The starting design is a helical minibinder of 89 residues, set against a tail fiber assembly protein from Enterobacteriaceae.

Target sequence: MIFPSGIGWAYDGKEFSPPPPPQKTHEEHVALAENQRLGLAAAAEQSISLMRTKLLMGRKLTEAETAKVNAVLDYIDELNSLDMSEAPDIEWPAIVYD

Starting design: MSIEEVLRILVRFVPADVLLDHFREAKKRGEYDQRYTMRRLRKRHGVEYALLFYMGLREAGMSTKEFYRRLAENPEEAIRFLERKRAEQ

In silico complex, binder last:
Amino acid sequence: MIFPSGIGWAYDGKEFSPPPPPQKTHEEHVALAENQRLGLAAAAEQSISLMRTKLLMGRKLTEAETAKVNAVLDYIDELNSLDMSEAPDIEWPAIVYD
Amino acid sequence: MSIEEVLRILVRFVPADVLLDHFREAKKRGEYDQRYTMRRLRKRHGVEYALLFYMGLREAGMSTKEFYRRLAENPEEAIRFLERKRAEQ
């Protein structure tokens, strides 16, 4: 049970109200968005890890693998183009892996 | 990290001739937007070298956006470094 009145509580002439919960600052929203971008990029990189290994071994990619790498590189480029100063109002791109 | 240090890492992933063609074309066009230039790399040299280029930048700890921003500041320096590197074989 939390006490109904104290520091930060408001009184409207009938009842006391608890203080509103703390809101995130703009800087906190930007930091959260940057962490999200990093996580999404890392997941996309992992999704093509086999293709990276094949290329390091000097092997060629199949047509399907090429299409997947193209889609992933486009997605990462789009992530890197986002303006994080607009957080939390970020329109996150999506990618579909077949 | 300096552009020269990044280029030393990149040549381990992508042949110097491919990098030279790519950077010379960017300079010729005056266009360094990372989405456009990365797509051009894929079209001219294939997705394989584009992925290897991306991997080299990841190894160097630099984003594509930051790399092209720095390239735009002095593309001649990068081109000269690669010309020297190619000549050293």

All structures and binding effects described here come from computation, not from measurement.

The binder rests on a helical face of the target. From the binder's helix 3, Q34, R35 and M38 gather around target D77, while R39 and R42 form salt bridges with target D74. Helix 4 covers a more hydrophobic stretch: binder V47, E48, L51, Y54 and M55 lie against target residues including L55, L56, V69, L73 and I76. Binder Y54 also hydrogen bonds to target E45, with binder R58 alongside.

Each design below makes one change to the binder and is compared with the best design so far.

## Design 1: position 10

Does L to A at position 10 make the binder stick better to the target?

Result: Yes, predicted binding improves, and the change is kept. Neither side chain makes steady contact with the target from this spot in helix 1. However, binder F13 now packs against target L56, and binder R42 gains a hydrogen bond to target N70. The smaller residue may let the helices settle differently.

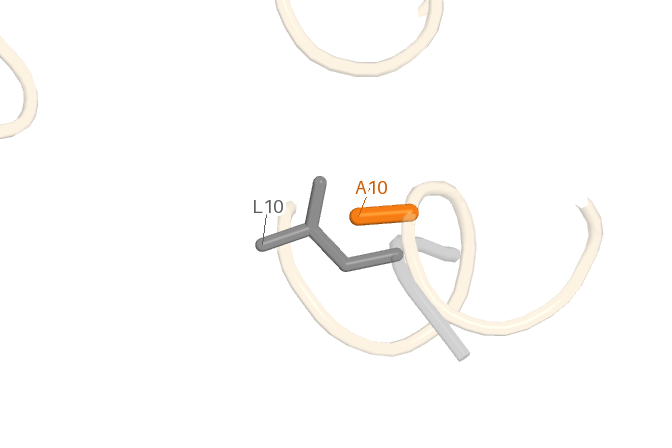
L to A at position 10, with no target residue close enough to draw; close-ups show the old side chain in gray, the new in orange and target residues in blue. These views use one predicted model apiece and draw its polar contacts as dashes; only those that persist from model to model count as bonds in the text.

## Design 2: position 48

Is E to N at position 48 affinity-enhancing, affinity-reducing or affinity-neutral?

Result: Affinity-reducing, by prediction. The glutamate, in helix 4, lies against target L55 and the loop residue L61. Asparagine keeps only L55, and binder Q34 stops packing on target D77. The shorter side chain probably cannot reach the loop.

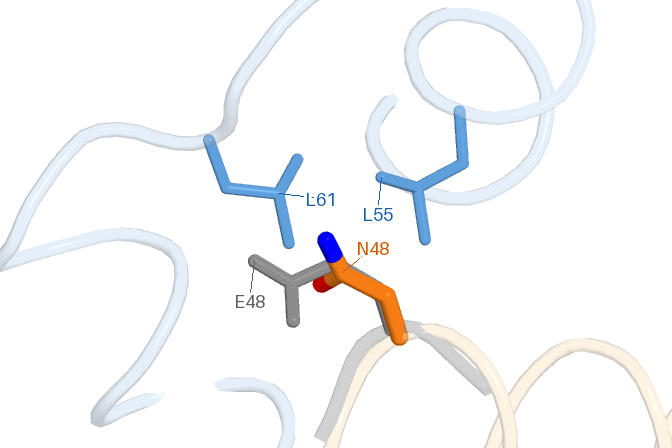
E to N at position 48, with target L55 and L61.

## Design 3: position 42

How does R to Q at position 42 compare with the best design so far?

Result: It is predicted to bind more weakly. From helix 3, arginine hydrogen bonds to target N70, packs on L73 and pairs with D74. Glutamine only grazes them, presumably for lack of length and charge. A new hydrogen bond from binder T64 to target D77 does not make up the loss.

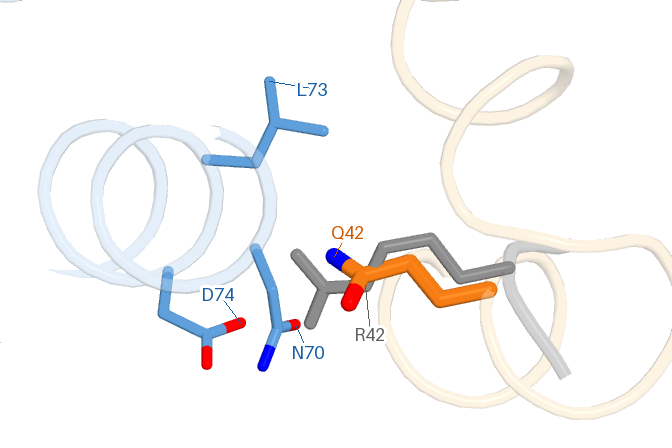
R to Q at position 42, with target N70, L73 and D74.

## Design 4: position 47

What does V to M at position 47 do to affinity?

Result: It reduces predicted affinity. Both residues sit against target T66, V69 and N70, but binder Q34 loses its packing on target D77, as does binder Y54 on target L73. A longer side chain here in helix 4 may nudge the binder out of place.

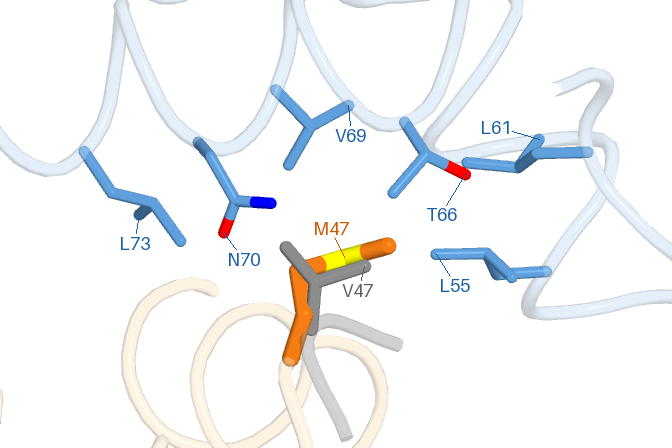
V to M at position 47, with nearby target residues including T66, V69 and N70.

## Design 5: position 48

Does E to V at position 48 help the binder hold the target?

Result: No, predicted binding is far worse. The model cannot place this design with confidence, so there are no new contacts to read. Like asparagine, valine is shorter than glutamate and uncharged, suggesting that reach, charge or both matter beside target L55 and L61.

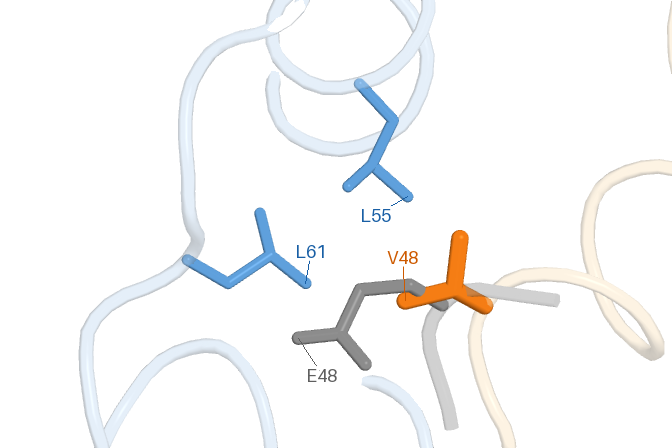
E to V at position 48, with target L55 and L61.

## Design 6: position 47

How would you categorise the effect on affinity of V to L at position 47?

Result: Strongly affinity-reducing in the model. Leucine meets the same target residues as valine, T66, V69 and N70, so the contacts do not explain the drop. Together with methionine, it suggests little room for a larger side chain.

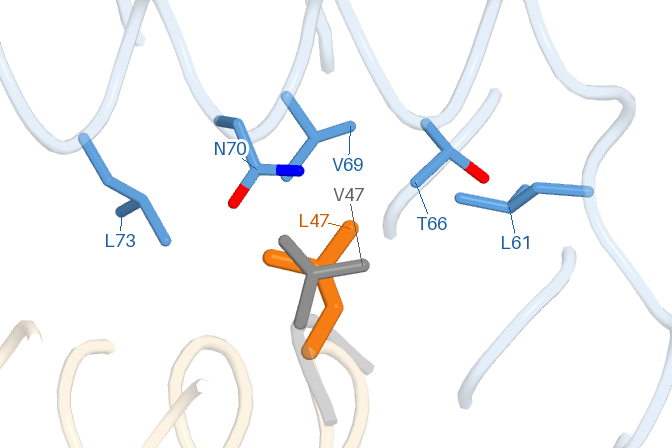
V to L at position 47, with nearby target residues including T66, V69 and N70.

## Design 7: position 70

How does the binder fare with R to M at position 70?

Result: It is predicted to bind far more tightly, and the change is carried forward. Neither residue has a steady target contact, so the effect is probably indirect. In the same helix, helix 5, binder T64 gains a hydrogen bond to target D77 and binder K65 gains one to the backbone of target N80. Binder L51 loses touch with target I48.

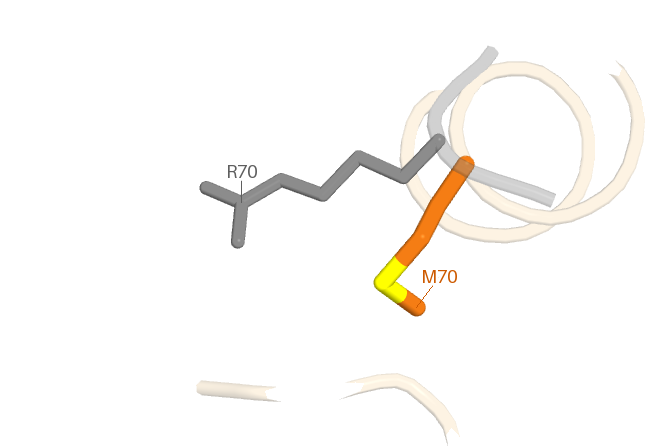
R to M at position 70, with no target residue near enough to draw.

## Design 8: position 51

What happens to affinity with L to F at position 51?

Result: Predicted affinity falls. Leucine, in helix 4, packs against target M51, L55 and V69. Phenylalanine keeps these and adds I48, R52 and L73, but binder T64 loses its hydrogen bond to target D77. The ring may fill this hydrophobic patch at the expense of fit elsewhere.

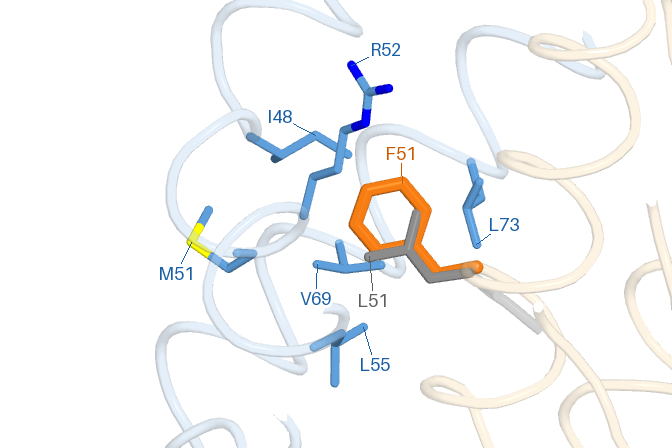
L to F at position 51, with target I48, M51, R52, L55, V69 and L73.

## Design 9: position 52

Does L to H at position 52 improve binding?

Result: No, predicted binding stays roughly where it is, and leucine remains. Histidine keeps leucine's contact with target L55, adds L56 and hydrogen bonds to target R52. Binder L51 trades target L55 for R52, while binder E48 loses target L61. The gains and losses appear to cancel.

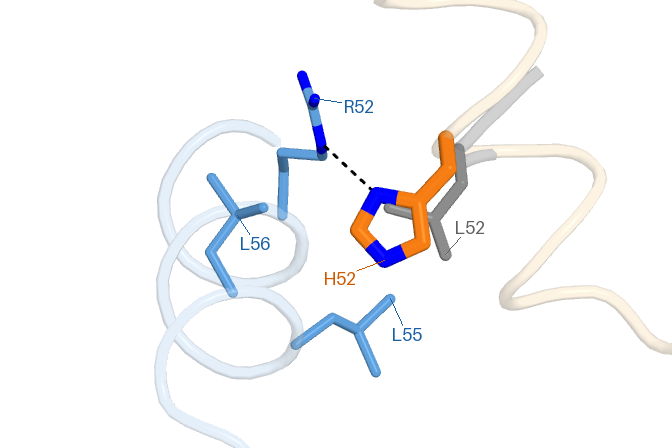
L to H at position 52, with target R52, L55 and L56.

## Design 10: position 55

Is M to R at position 55 favorable, unfavorable or neutral for affinity?

Result: Strongly unfavorable, by prediction. Methionine, in helix 4, rests on target R52 and L56. With arginine, no reliable bound arrangement emerges. A positive charge would plausibly be unwelcome between another arginine and a leucine.

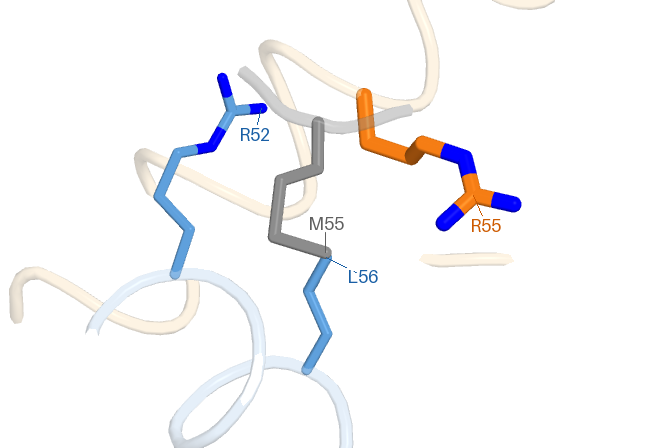
M to R at position 55, with target R52 and L56.

## Design 11: position 29

How does R to K at position 29 bind relative to the best design so far?

Result: More weakly, in the model. Neither residue steadily touches the target from helix 2, and the charge is unchanged. Binder R35 nevertheless loses its packing on target E78, and binder K65 its hydrogen bond to target N80. The contacts do not reveal why.

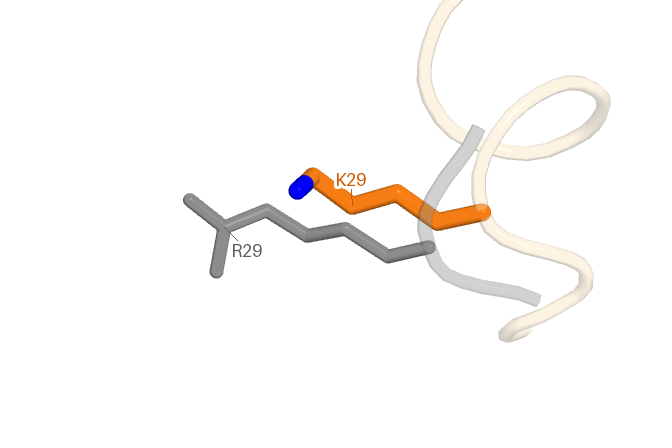
R to K at position 29, with no target residue close enough to show.

## Design 12: position 34

What does Q to R at position 34 do to affinity?

Result: It sharply reduces predicted affinity. Glutamine, in helix 3, packs on target D77 and hydrogen bonds to its backbone. Arginine keeps that bond and adds one to the backbone of N80, but packs on N80 and S81 instead. Binder R35 loses its packing on target E78 and S81, perhaps crowded out by its longer, like-charged neighbor.

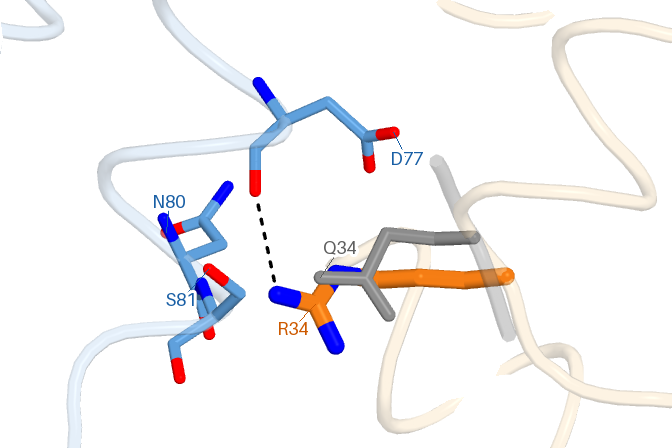
Q to R at position 34, with target D77, N80 and S81.

## Design 13: position 54

Does Y to M at position 54 make the binder stick better?

Result: No, it makes predicted binding much worse. Tyrosine, in helix 4, lays its ring against target L73 and I76 and hydrogen bonds to E45. Methionine, with neither ring nor hydroxyl, holds no steady contact. Binder Q34 also lets go of target D77, suggesting that the tyrosine helps seat the wider interface.

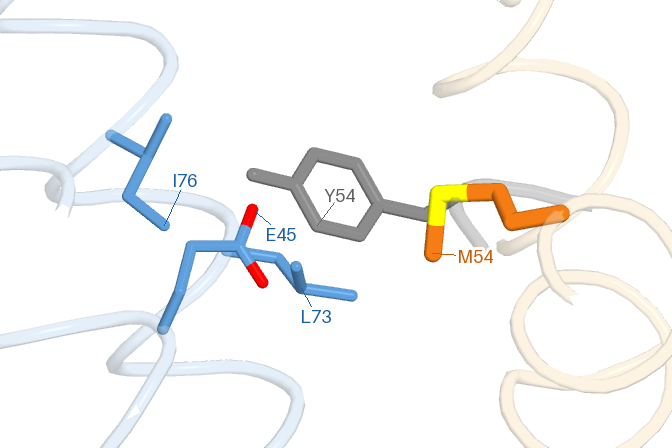
Y to M at position 54, with target E45, L73 and I76.

## Design 14: position 50

Does A to G at position 50 count as affinity-enhancing, affinity-reducing or affinity-neutral?

Result: Affinity-enhancing, by prediction, and the change is kept. Both residues only brush target L73. However, binder L51 gains packing on target R52 and L73, and binder E48 hydrogen bonds to the backbone of target L61. Glycine usually destabilizes a helix, but losing the methyl group may let helix 4 sit closer.

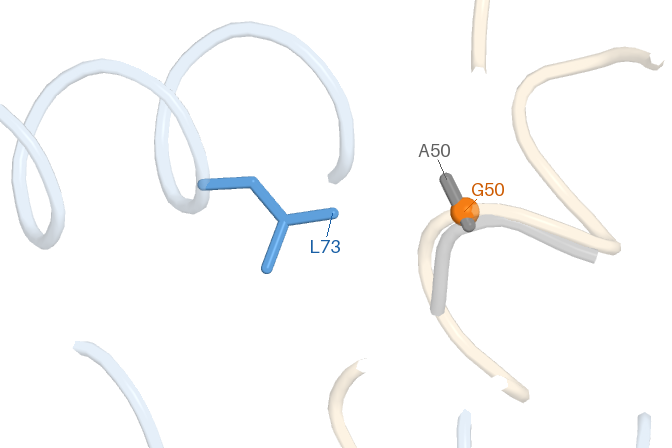
A to G at position 50, with target L73.

## Design 15: position 47

How does V to T at position 47 compare with the best design so far?

Result: It is predicted to bind about equally well, and valine stays. Threonine keeps the packing on target T66, V69 and N70 and adds a hydrogen bond to N70. Unlike methionine and leucine, it shares valine's compact, branched shape, which seems to matter more here than polarity.

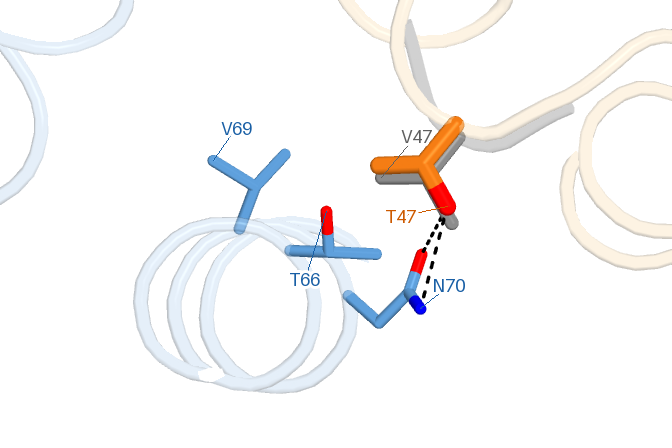
V to T at position 47, with target T66, V69 and N70.

## Design 16: position 39

What does R to Q at position 39 do to affinity?

Result: It leaves predicted affinity about the same, and arginine stays. In helix 3, glutamine replaces the salt bridge to target D74 with a hydrogen bond and packing, while binder V47 loses contact with target N70. The charge may be dispensable because binder R42 still pairs with D74.

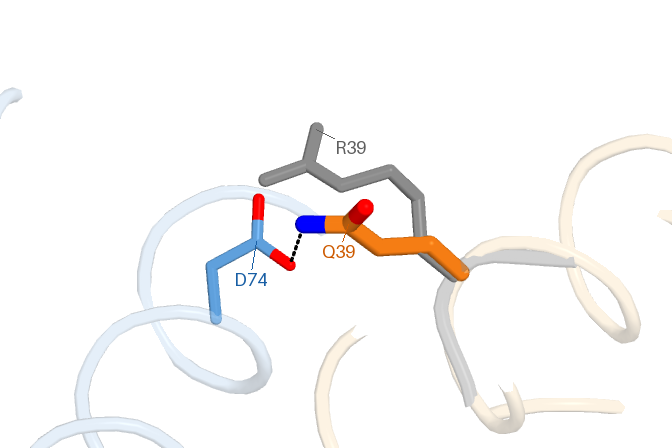
R to Q at position 39, with target D74.

## Design 17: position 64

Does T to I at position 64 strengthen binding?

Result: No, predicted binding weakens. Threonine hydrogen bonds to target D77 from helix 5, whereas isoleucine has no hydroxyl and only skims D77 and N80. Binder R35 loses its salt bridge to target E78, although binder R42 gains one to target D77. This acidic patch seems to prefer a polar partner.

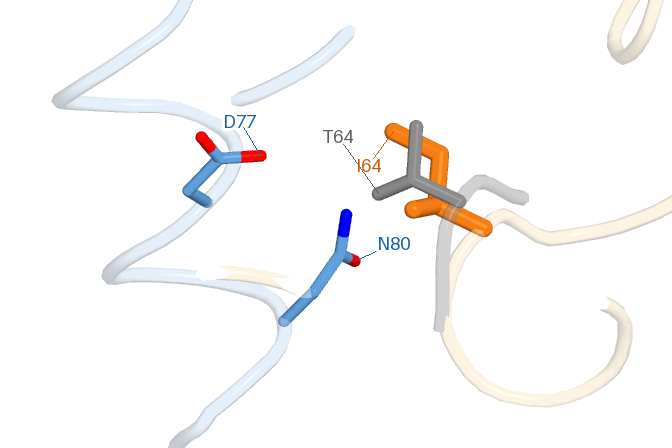
T to I at position 64, with target D77 and N80.

## Design 18: position 14

Which category fits V to A at position 14: affinity-enhancing, affinity-reducing or affinity-neutral?

Result: Affinity-neutral in the model, and valine remains. Neither residue makes steady contact with the target from this binder loop, which is consistent with the lack of effect.

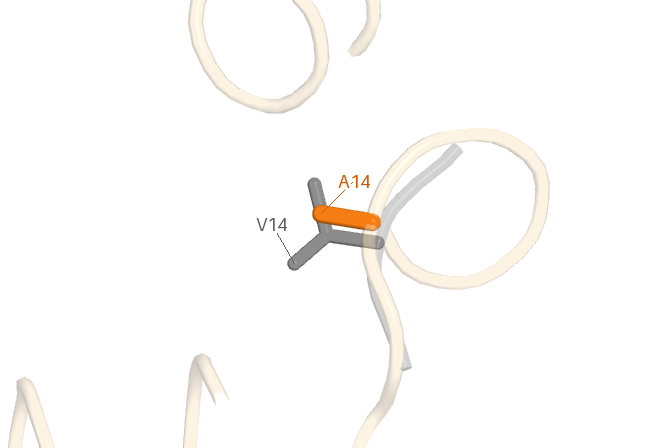
V to A at position 14, with no target residue within drawing range.

## What this target wants

The best design overall is design 14, which combines L to A at position 10, A to G at position 50 and R to M at position 70. It is predicted to bind far better than the start, with a confidently modelled interface.

Final design: MSIEEVLRIAVRFVPADVLLDHFREAKKRGEYDQRYTMRRLRKRHGVEYGLLFYMGLREAGMSTKEFYRMLAENPEEAIRFLERKRAEQ

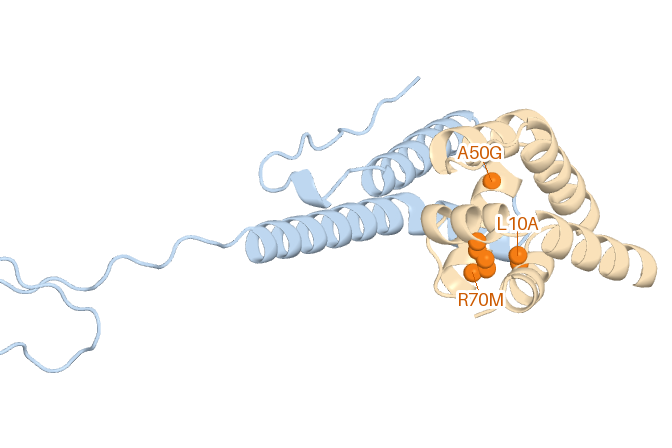
The whole final complex, with the target in pale blue, the binder in pale orange and side chains that differ from the start as orange spheres.

None of the retained changes grips the target directly. They appear to help other residues do so, as when binder F13 reaches target L56 and binder K65 reaches target N80.

Along the target's hydrophobic stretch, the predictions favor a closely fitted helix 4. In the binder, that means a compact valine or threonine at 47, a long glutamate at 48, glycine at 50, leucine at 51, methionine at 55, and a tyrosine at 54 that links target L73 and I76 with E45. Position 52 accepts leucine or histidine.

Around target D74, D77 and E78, the predictions favor polar and positive partners: binder R42 for D74, and Q34 and T64 for D77. Binder R35 and R58, never varied, form salt bridges with target E78 and E45. Position 39 tolerates glutamine.

The predictions disfavor extra bulk at binder positions 47 and 51, shorter uncharged residues at 42 and 48, arginine at 34 or 55, lysine at 29, and loss of the tyrosine at 54 or the hydroxyl at 64. A side chain that touches more of the target can still lower predicted affinity, so judge each change by the whole interface.